Interviewer: How does a nanobody grip a surface where charged side chains lie beside exposed hydrophobic ones? That is the problem on this bacterial BrnT family toxin.

The target: MKFIWDESKRISNIDKHGLDFALAHLVFEGDTFTFEDNRIAYNECRFITLGLLAGTPVVVVHTETEDEIRVISLRKAVKNEQKLYFTNV

The starting nanobody: EVQLVESGGGLVQAGGSLRLSCAASGFTFDVSFMDWYRQAPGKQRVVVASIEPDGDADYSNSVKGRFTISRDNAKNTVYLQMNSLKPEDTAVYYCAALQFTAGAGTQQYWGQGTQVTVSS

Folding the sequences together gives this model.
Amino acid sequence: MKFIWDESKRISNIDKHGLDFALAHLVFEGDTFTFEDNRIAYNECRFITLGLLAGTPVVVVHTETEDEIRVISLRKAVKNEQKLYFTNV
Amino acid sequence: EVQLVESGGGLVQAGGSLRLSCAASGFTFDVSFMDWYRQAPGKQRVVVASIEPDGDADYSNSVKGRFTISRDNAKNTVYLQMNSLKPEDTAVYYCAALQFTAGAGTQQYWGQGTQVTVSS
């Protein structure tokens, strides 16, 4: 599985959230809980994945193909998202 | 029952400002992803702004720098501050919510829309 991203989005994500897309692969190495994002505004199917990064609950927004994951956003989970993660993994 | 109720639309001159509100009820607001869409007559509905539960926001290129989405979790309300309005911003504006539940998966809800008209 190859992880890809838009470099300008990676930089802005670090500025906004303090988290680097380059670390996103570590989230997918642990237990995850994934939702499909079917909003009609997107020309693509997006996914929202709850997981852990170095023990911290995080939210990854991404697309995927058979062999690639494109990272769109990576941030810390809010309290109720953390609860959702821990009640389902 | 899920409800999304938009308000704050109206007629404004180019260069002016409006603030839209969307009052939400009937679902768990603080884990929902919230959006503003707009639809001009005869056109497809398109997203203009999105906001995640933590307040992280994203914008279409046509509104970036002019519009600001925000949320108030205590009031279950999402806002769209629209500055430097242009005639091409004329549309019906819709609030939308994406809700996640472990047993039900994802569900999307829509408001009824509020008209924004920008005159030159």

Designer: It has to pair charges while covering nonpolar surface. Every structure and outcome here is a computed prediction, untested by experiment. Numbering runs sequentially along each chain, without an antibody scheme, and the parent sequence means the best design so far.

Interviewer: Does the D54P mutant bind less well than the parent sequence?

Designer: No, about as well, by prediction. In CDR2, proline gives up the salt bridge to target Arg75 but rests against it and Val78, which may compensate. Binder Asp56 also loses its bridge to target Lys16. Asp54 stays.

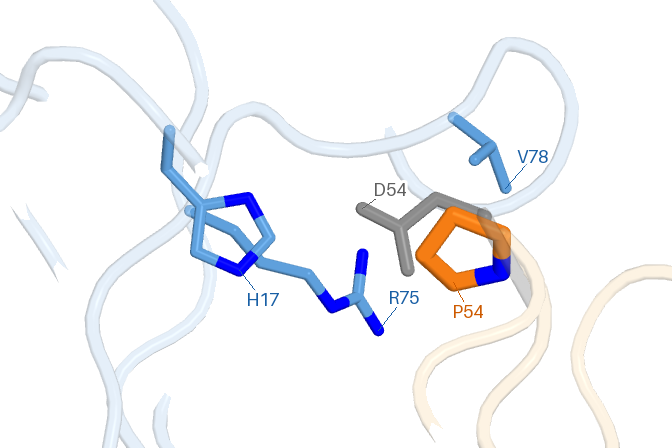
D54P near target His17, Arg75 and Val78, with the old side chain gray, the new orange and the target blue. In every panel, a dashed line is a polar contact in that particular model; some don't hold up in repeat predictions, and the text doesn't count them.

Interviewer: Is E52Y harmful or helpful to the complex?

Designer: Predicted harmful. This CDR2 glutamate pairs with target Arg75, and tyrosine replaces its charge with bulk. That is a plausible cause, though the mutant cannot be placed reliably.

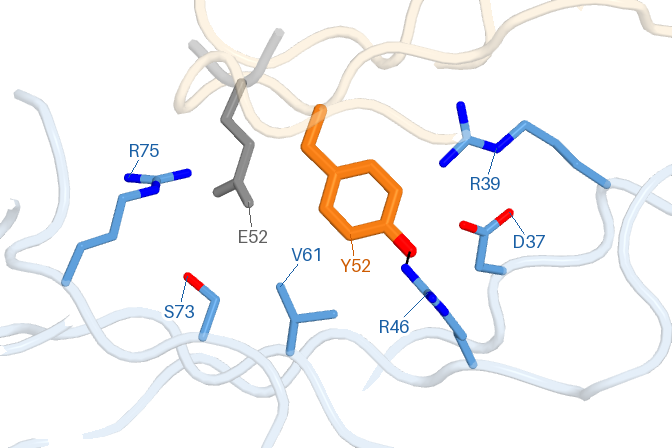
E52Y among target Arg39, Ser73 and Arg75.

Interviewer: Is binding stronger or weaker with A57Q?

Designer: Neither; it is computed as about equal. Both side chains only graze target Lys16 from CDR2. Nothing is carried forward.

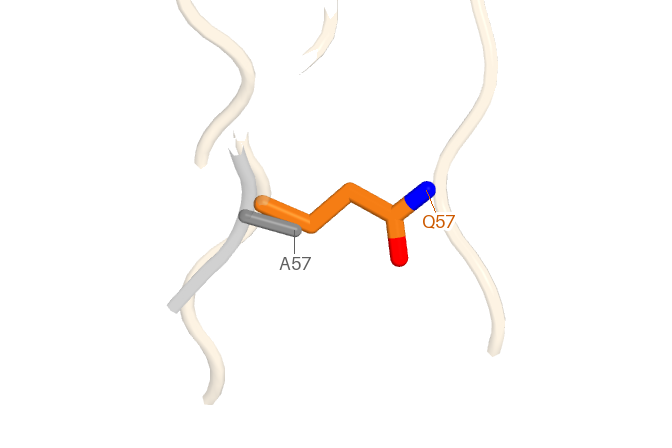
A57Q, with no target residue near enough to draw.

Interviewer: Does T101L+T106S bind less well?

Designer: No, it is predicted to bind far better, and becomes the parent sequence. In CDR3, Ser106 keeps threonine's hydrogen bond to the backbone of target Glu36 but no longer leans on target Phe35, which position 101 only brushes before and after. Binder Tyr37 gains a hydrogen bond to the backbone of target Ala41. These changes hardly explain so large a gain, and neither mutation can take sole credit.

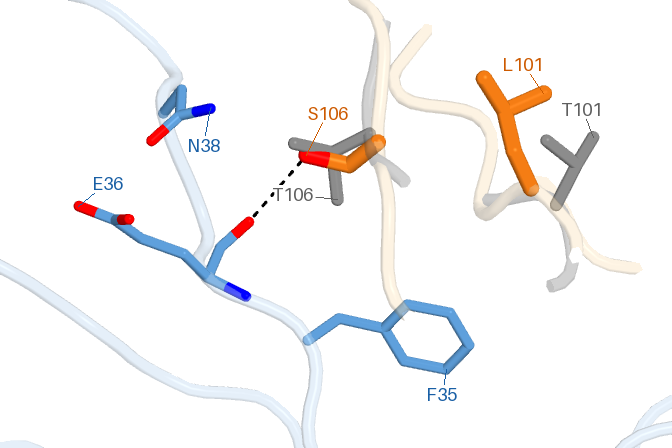
T101L+T106S beside target Phe35, Glu36 and Asn38.

Interviewer: Does D30M+G105L harm or help?

Designer: It does great predicted harm, leaving no trustworthy complex. Methionine cannot reproduce the CDR1 aspartate's hydrogen bond to target Asn80, and leucine may crowd CDR3 near target Phe35. Either could be responsible.

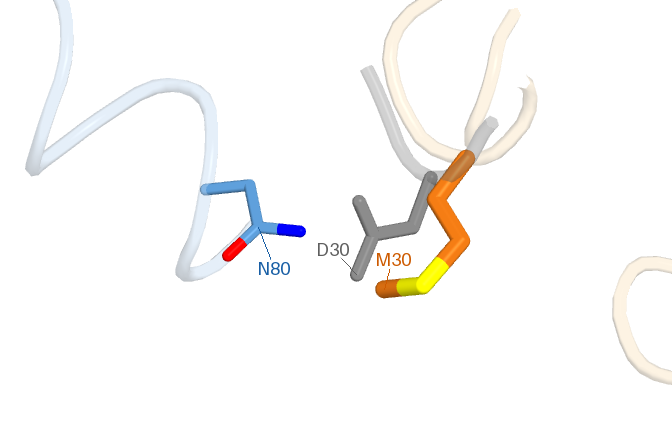
D30M beside target Asn80.

Interviewer: Stronger or weaker for F33Y+A104G+Q108D?

Designer: Far weaker in prediction, with no dependable placement. In the parent sequence, binder Phe33 lies against target Arg39 and Ile48, binder Ala104 against the target's own Phe33, and binder Gln108 against target Arg39. Adding a hydroxyl, removing a methyl and introducing a charge could each disturb that fit.

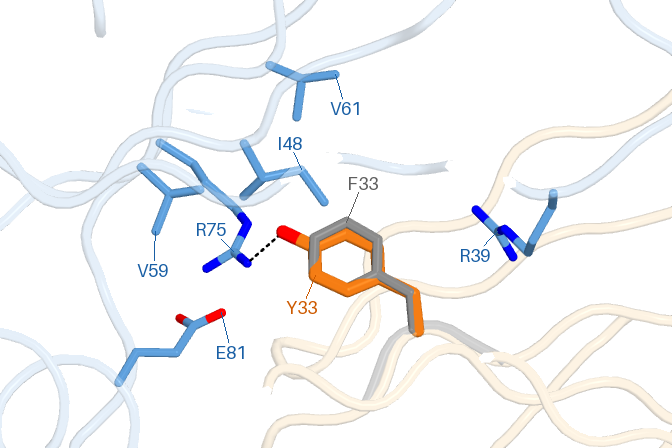
F33Y among target Arg39, Ile48 and Arg75.

Interviewer: Does D56S+F100V+A104G bind less well?

Designer: No, modelled binding is about the same, so the parent sequence stays. Ser56 gives up the salt bridge to target Lys16 and the hydrogen bond to His17. Binder Val100 meets target Phe33 and Phe35, where phenylalanine covers Phe35, Ile48 and Leu84, and Gly104 only skims the target. Gains and losses may be cancelling.

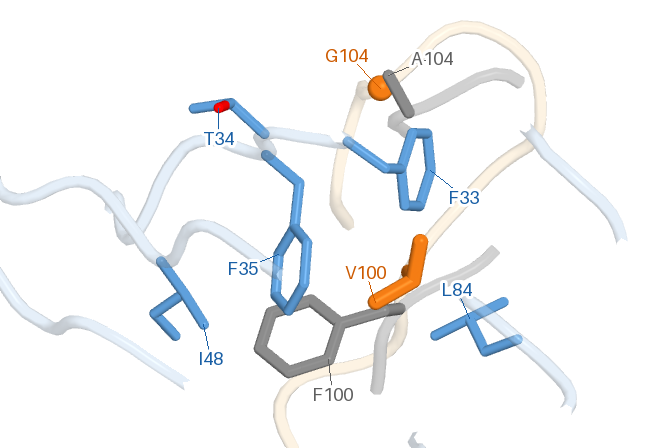
F100V+A104G near target Phe33, Phe35, Ile48 and Leu84.

Interviewer: Is D54K+D56S+G105E harmful or helpful?

Designer: Very harmful, the prediction says, and no credible complex emerges. Lysine puts a positive charge where Asp54 pairs with target Arg75, suggesting repulsion. But Ser56 also removes a salt bridge, and Glu105 brings charge near target Phe35, so the cause is unresolved.

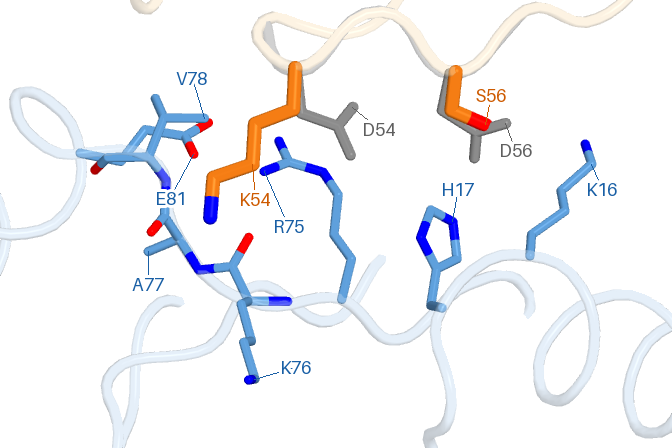
D54K+D56S laid onto the parent sequence's pose, near target Lys16, His17 and Arg75.

Interviewer: Which word fits D56S+F100L+L101Y, stronger or weaker?

Designer: Neither; expected binding is about equal. Ser56 again sheds aspartate's polar contacts, Leu100 preserves contact with target Phe35, Ile48 and Leu84, and Tyr101 remains peripheral. The backbone of binder Gly103 gains a hydrogen bond to target Asn88. The parent sequence stays.

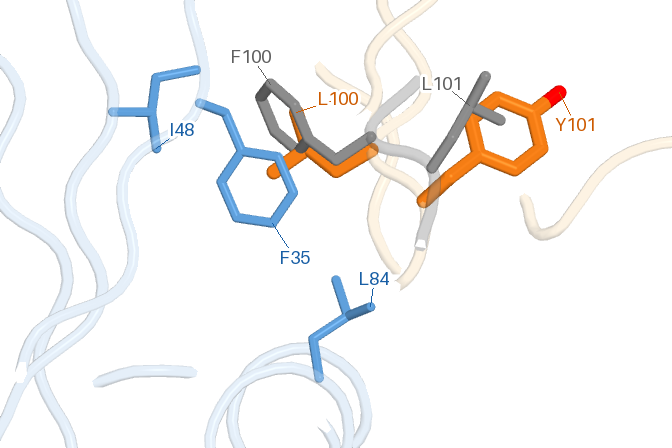
F100L+L101Y beside target Phe35, Ile48 and Leu84.

Interviewer: Does F100L alone bind less well?

Designer: Yes, less well, as modelled. Leucine reaches the same hydrophobic residues, but despite new hydrogen bonds elsewhere, binder Tyr37 and Ser106 lose theirs to the target backbone, and binder Phe33 leaves target Arg39. The aromatic ring may seat the binder better, a loss the previous mutant's other mutations perhaps offset.

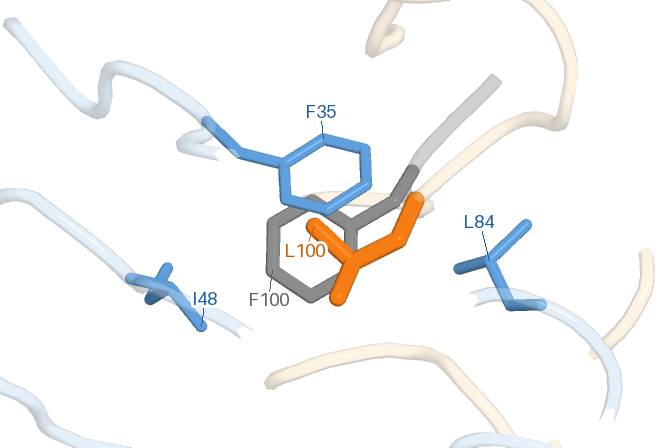
F100L against target Phe35, Ile48 and Leu84.

Interviewer: Is D35T+G103R+Q108K harmful or helpful?

Designer: Computed as very harmful. Thr35 loses the CDR1 salt bridge to target Arg39, Lys108 shifts from that arginine to Asn38, and Arg103 finds no lasting partner. Binder Tyr37 trades its hold on target Ile40 and Ala41 for a bond to the Arg39 backbone. A more positive binder surface probably suits this arginine poorly, though no mutation is isolated.

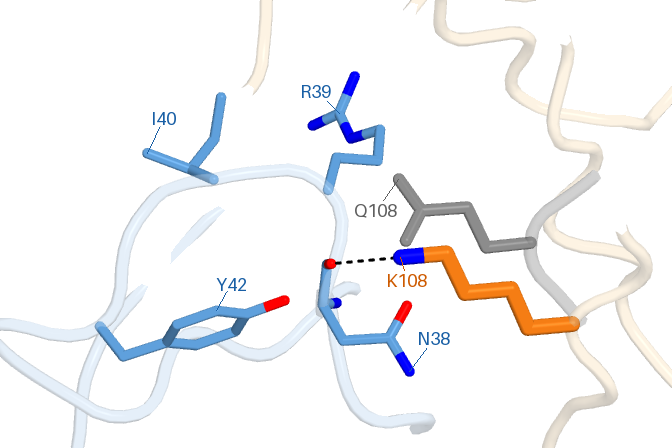
Q108K near target Asn38, Arg39 and Ile40.

Interviewer: Stronger or weaker with D58E?

Designer: Far weaker, by prediction. In the parent sequence, this CDR2 aspartate only brushes target Lys9. The longer glutamate forms a salt bridge with target Arg46, while binder Phe33 loses target Arg39 and binder Tyr37 loses target Ala41. The new pair may pull the binder out of position.

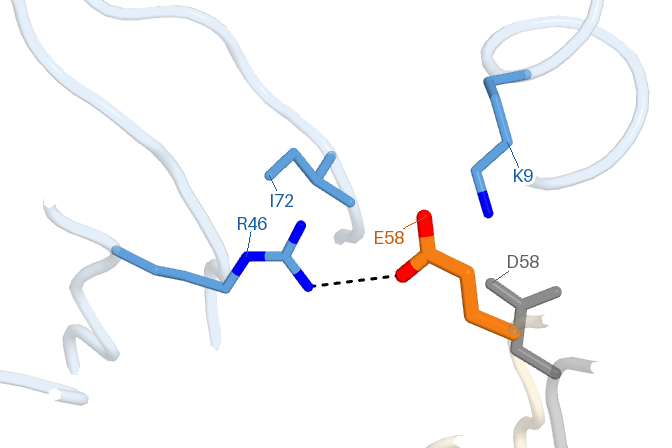
D58E near target Lys9, Arg46 and Ile72.

Interviewer: Does D56S alone bind less well?

Designer: No, it is predicted to bind better, and joins the parent sequence. Serine surrenders the bonds to target Lys16 and His17, but in CDR3, Ala104 and Ser106 gain hydrogen bonds to the backbones of target Glu36 and Asn38, respectively. Releasing one loop may let another settle. This benefit could have masked costs in the neutral combinations containing D56S.

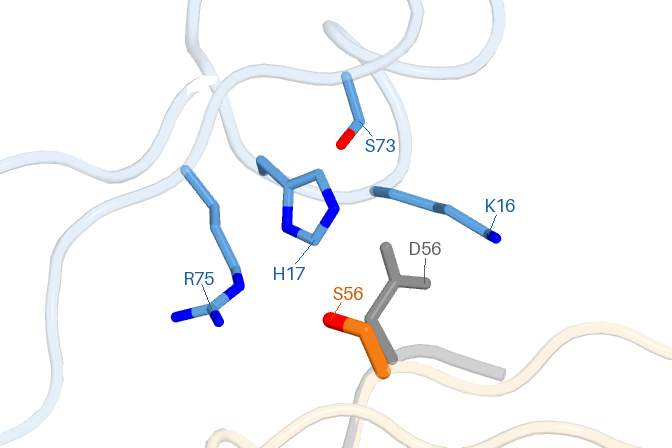
D56S near target Lys16, His17 and Arg75.

Interviewer: Does A104G+G105R+Q107A harm or help?

Designer: It helps predicted binding, and all three mutations are kept. Gly104 retains the backbone hydrogen bond with target Glu36, Arg105 only grazes target Phe35, and position 107 has no steady partner before or after. These contacts don't explain the gain.

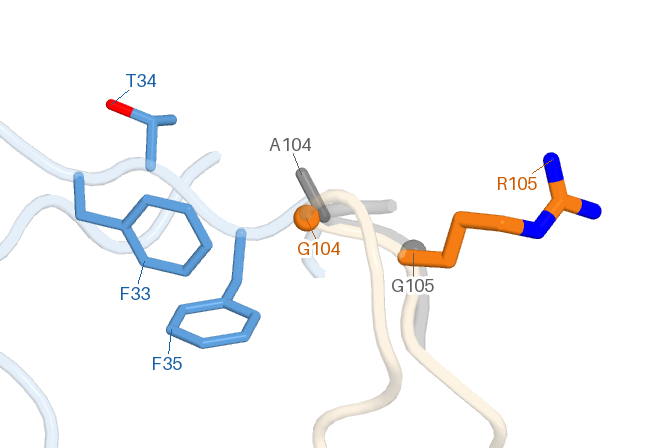
A104G+G105R beside target Phe33, Thr34 and Phe35.

Interviewer: Is binding stronger or weaker for D30E+A57L+S106N?

Designer: Far weaker, as computed, with no reliable arrangement. In the parent sequence, Asp30 hydrogen-bonds to target Asn80, the Ala57 backbone to target Lys16, and Ser106 to target Glu36 and Asn38. Each replacement is larger and could spoil that geometry.

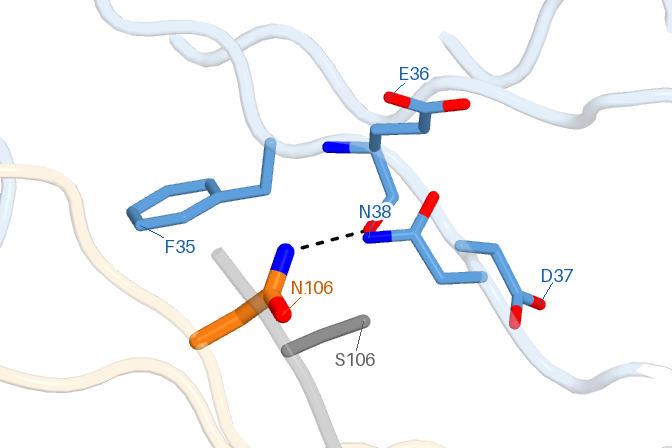
S106N beside target Phe35, Glu36, Asp37 and Asn38.

Interviewer: Does G104W bind less well?

Designer: Yes, far less well in prediction. Tryptophan nestles against target Phe33, Leu50, Tyr85 and Asn88, but the backbone bond with target Glu36 disappears. Binder Tyr37 and Gln108 also lose hydrogen bonds to the target backbone. The bulky ring may lever the binder out of register.

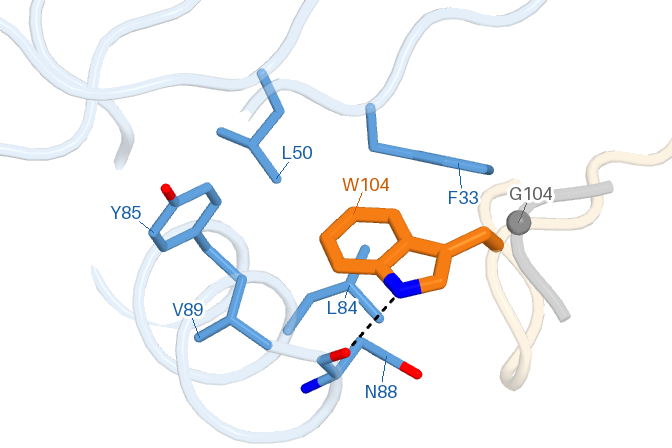
G104W near target Phe33, Leu50, Tyr85 and Asn88, with the old binder laid onto the new pose.

Interviewer: Which design comes out best?

Designer: The one carrying D56S+T101L+A104G+G105R+T106S+Q107A, predicted to bind far better than the start, with a confidently modelled interface.

Its sequence: EVQLVESGGGLVQAGGSLRLSCAASGFTFDVSFMDWYRQAPGKQRVVVASIEPDGSADYSNSVKGRFTISRDNAKNTVYLQMNSLKPEDTAVYYCAALQFLAGGRSAQYWGQGTQVTVSS

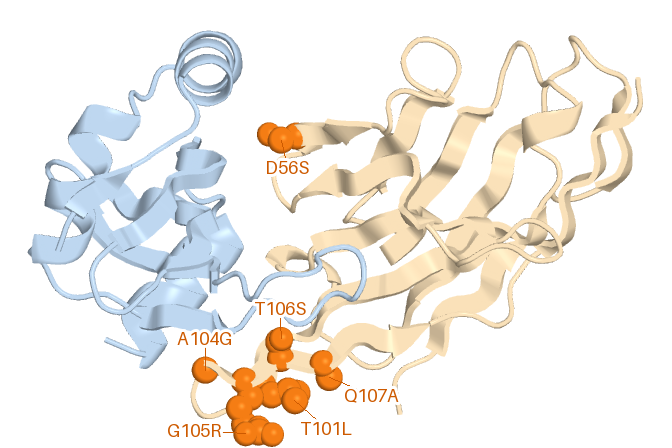
The whole final complex, target pale blue and binder pale orange, with side chains that differ from the start as orange spheres.

Interviewer: What does this target want from a binder?

Designer: The predictions favor acids facing its arginines: binder Asp35 at target Arg39, and binder Glu52 and Asp54 at target Arg75, although proline is tolerated at 54. They favor hydrophobic cover from binder Phe33 and Phe100 around target Ile48, with framework Tyr37, Val47 and Trp110 over target Ile40 and Ala41. Binder Asp30 supplies a hydrogen bond to target Asn80. Small residues suit binder positions 104 and 106, which hydrogen-bond to the target backbone, and serine is preferred to aspartate at 56.

They argue against bulk at binder positions 52 and 104, a longer acid at 58 and, less certainly, positive charge near the target's arginines. An added salt bridge or hydrophobic contact appears to be a poor trade when it costs hydrogen bonds to the target backbone between Glu36 and Ala41.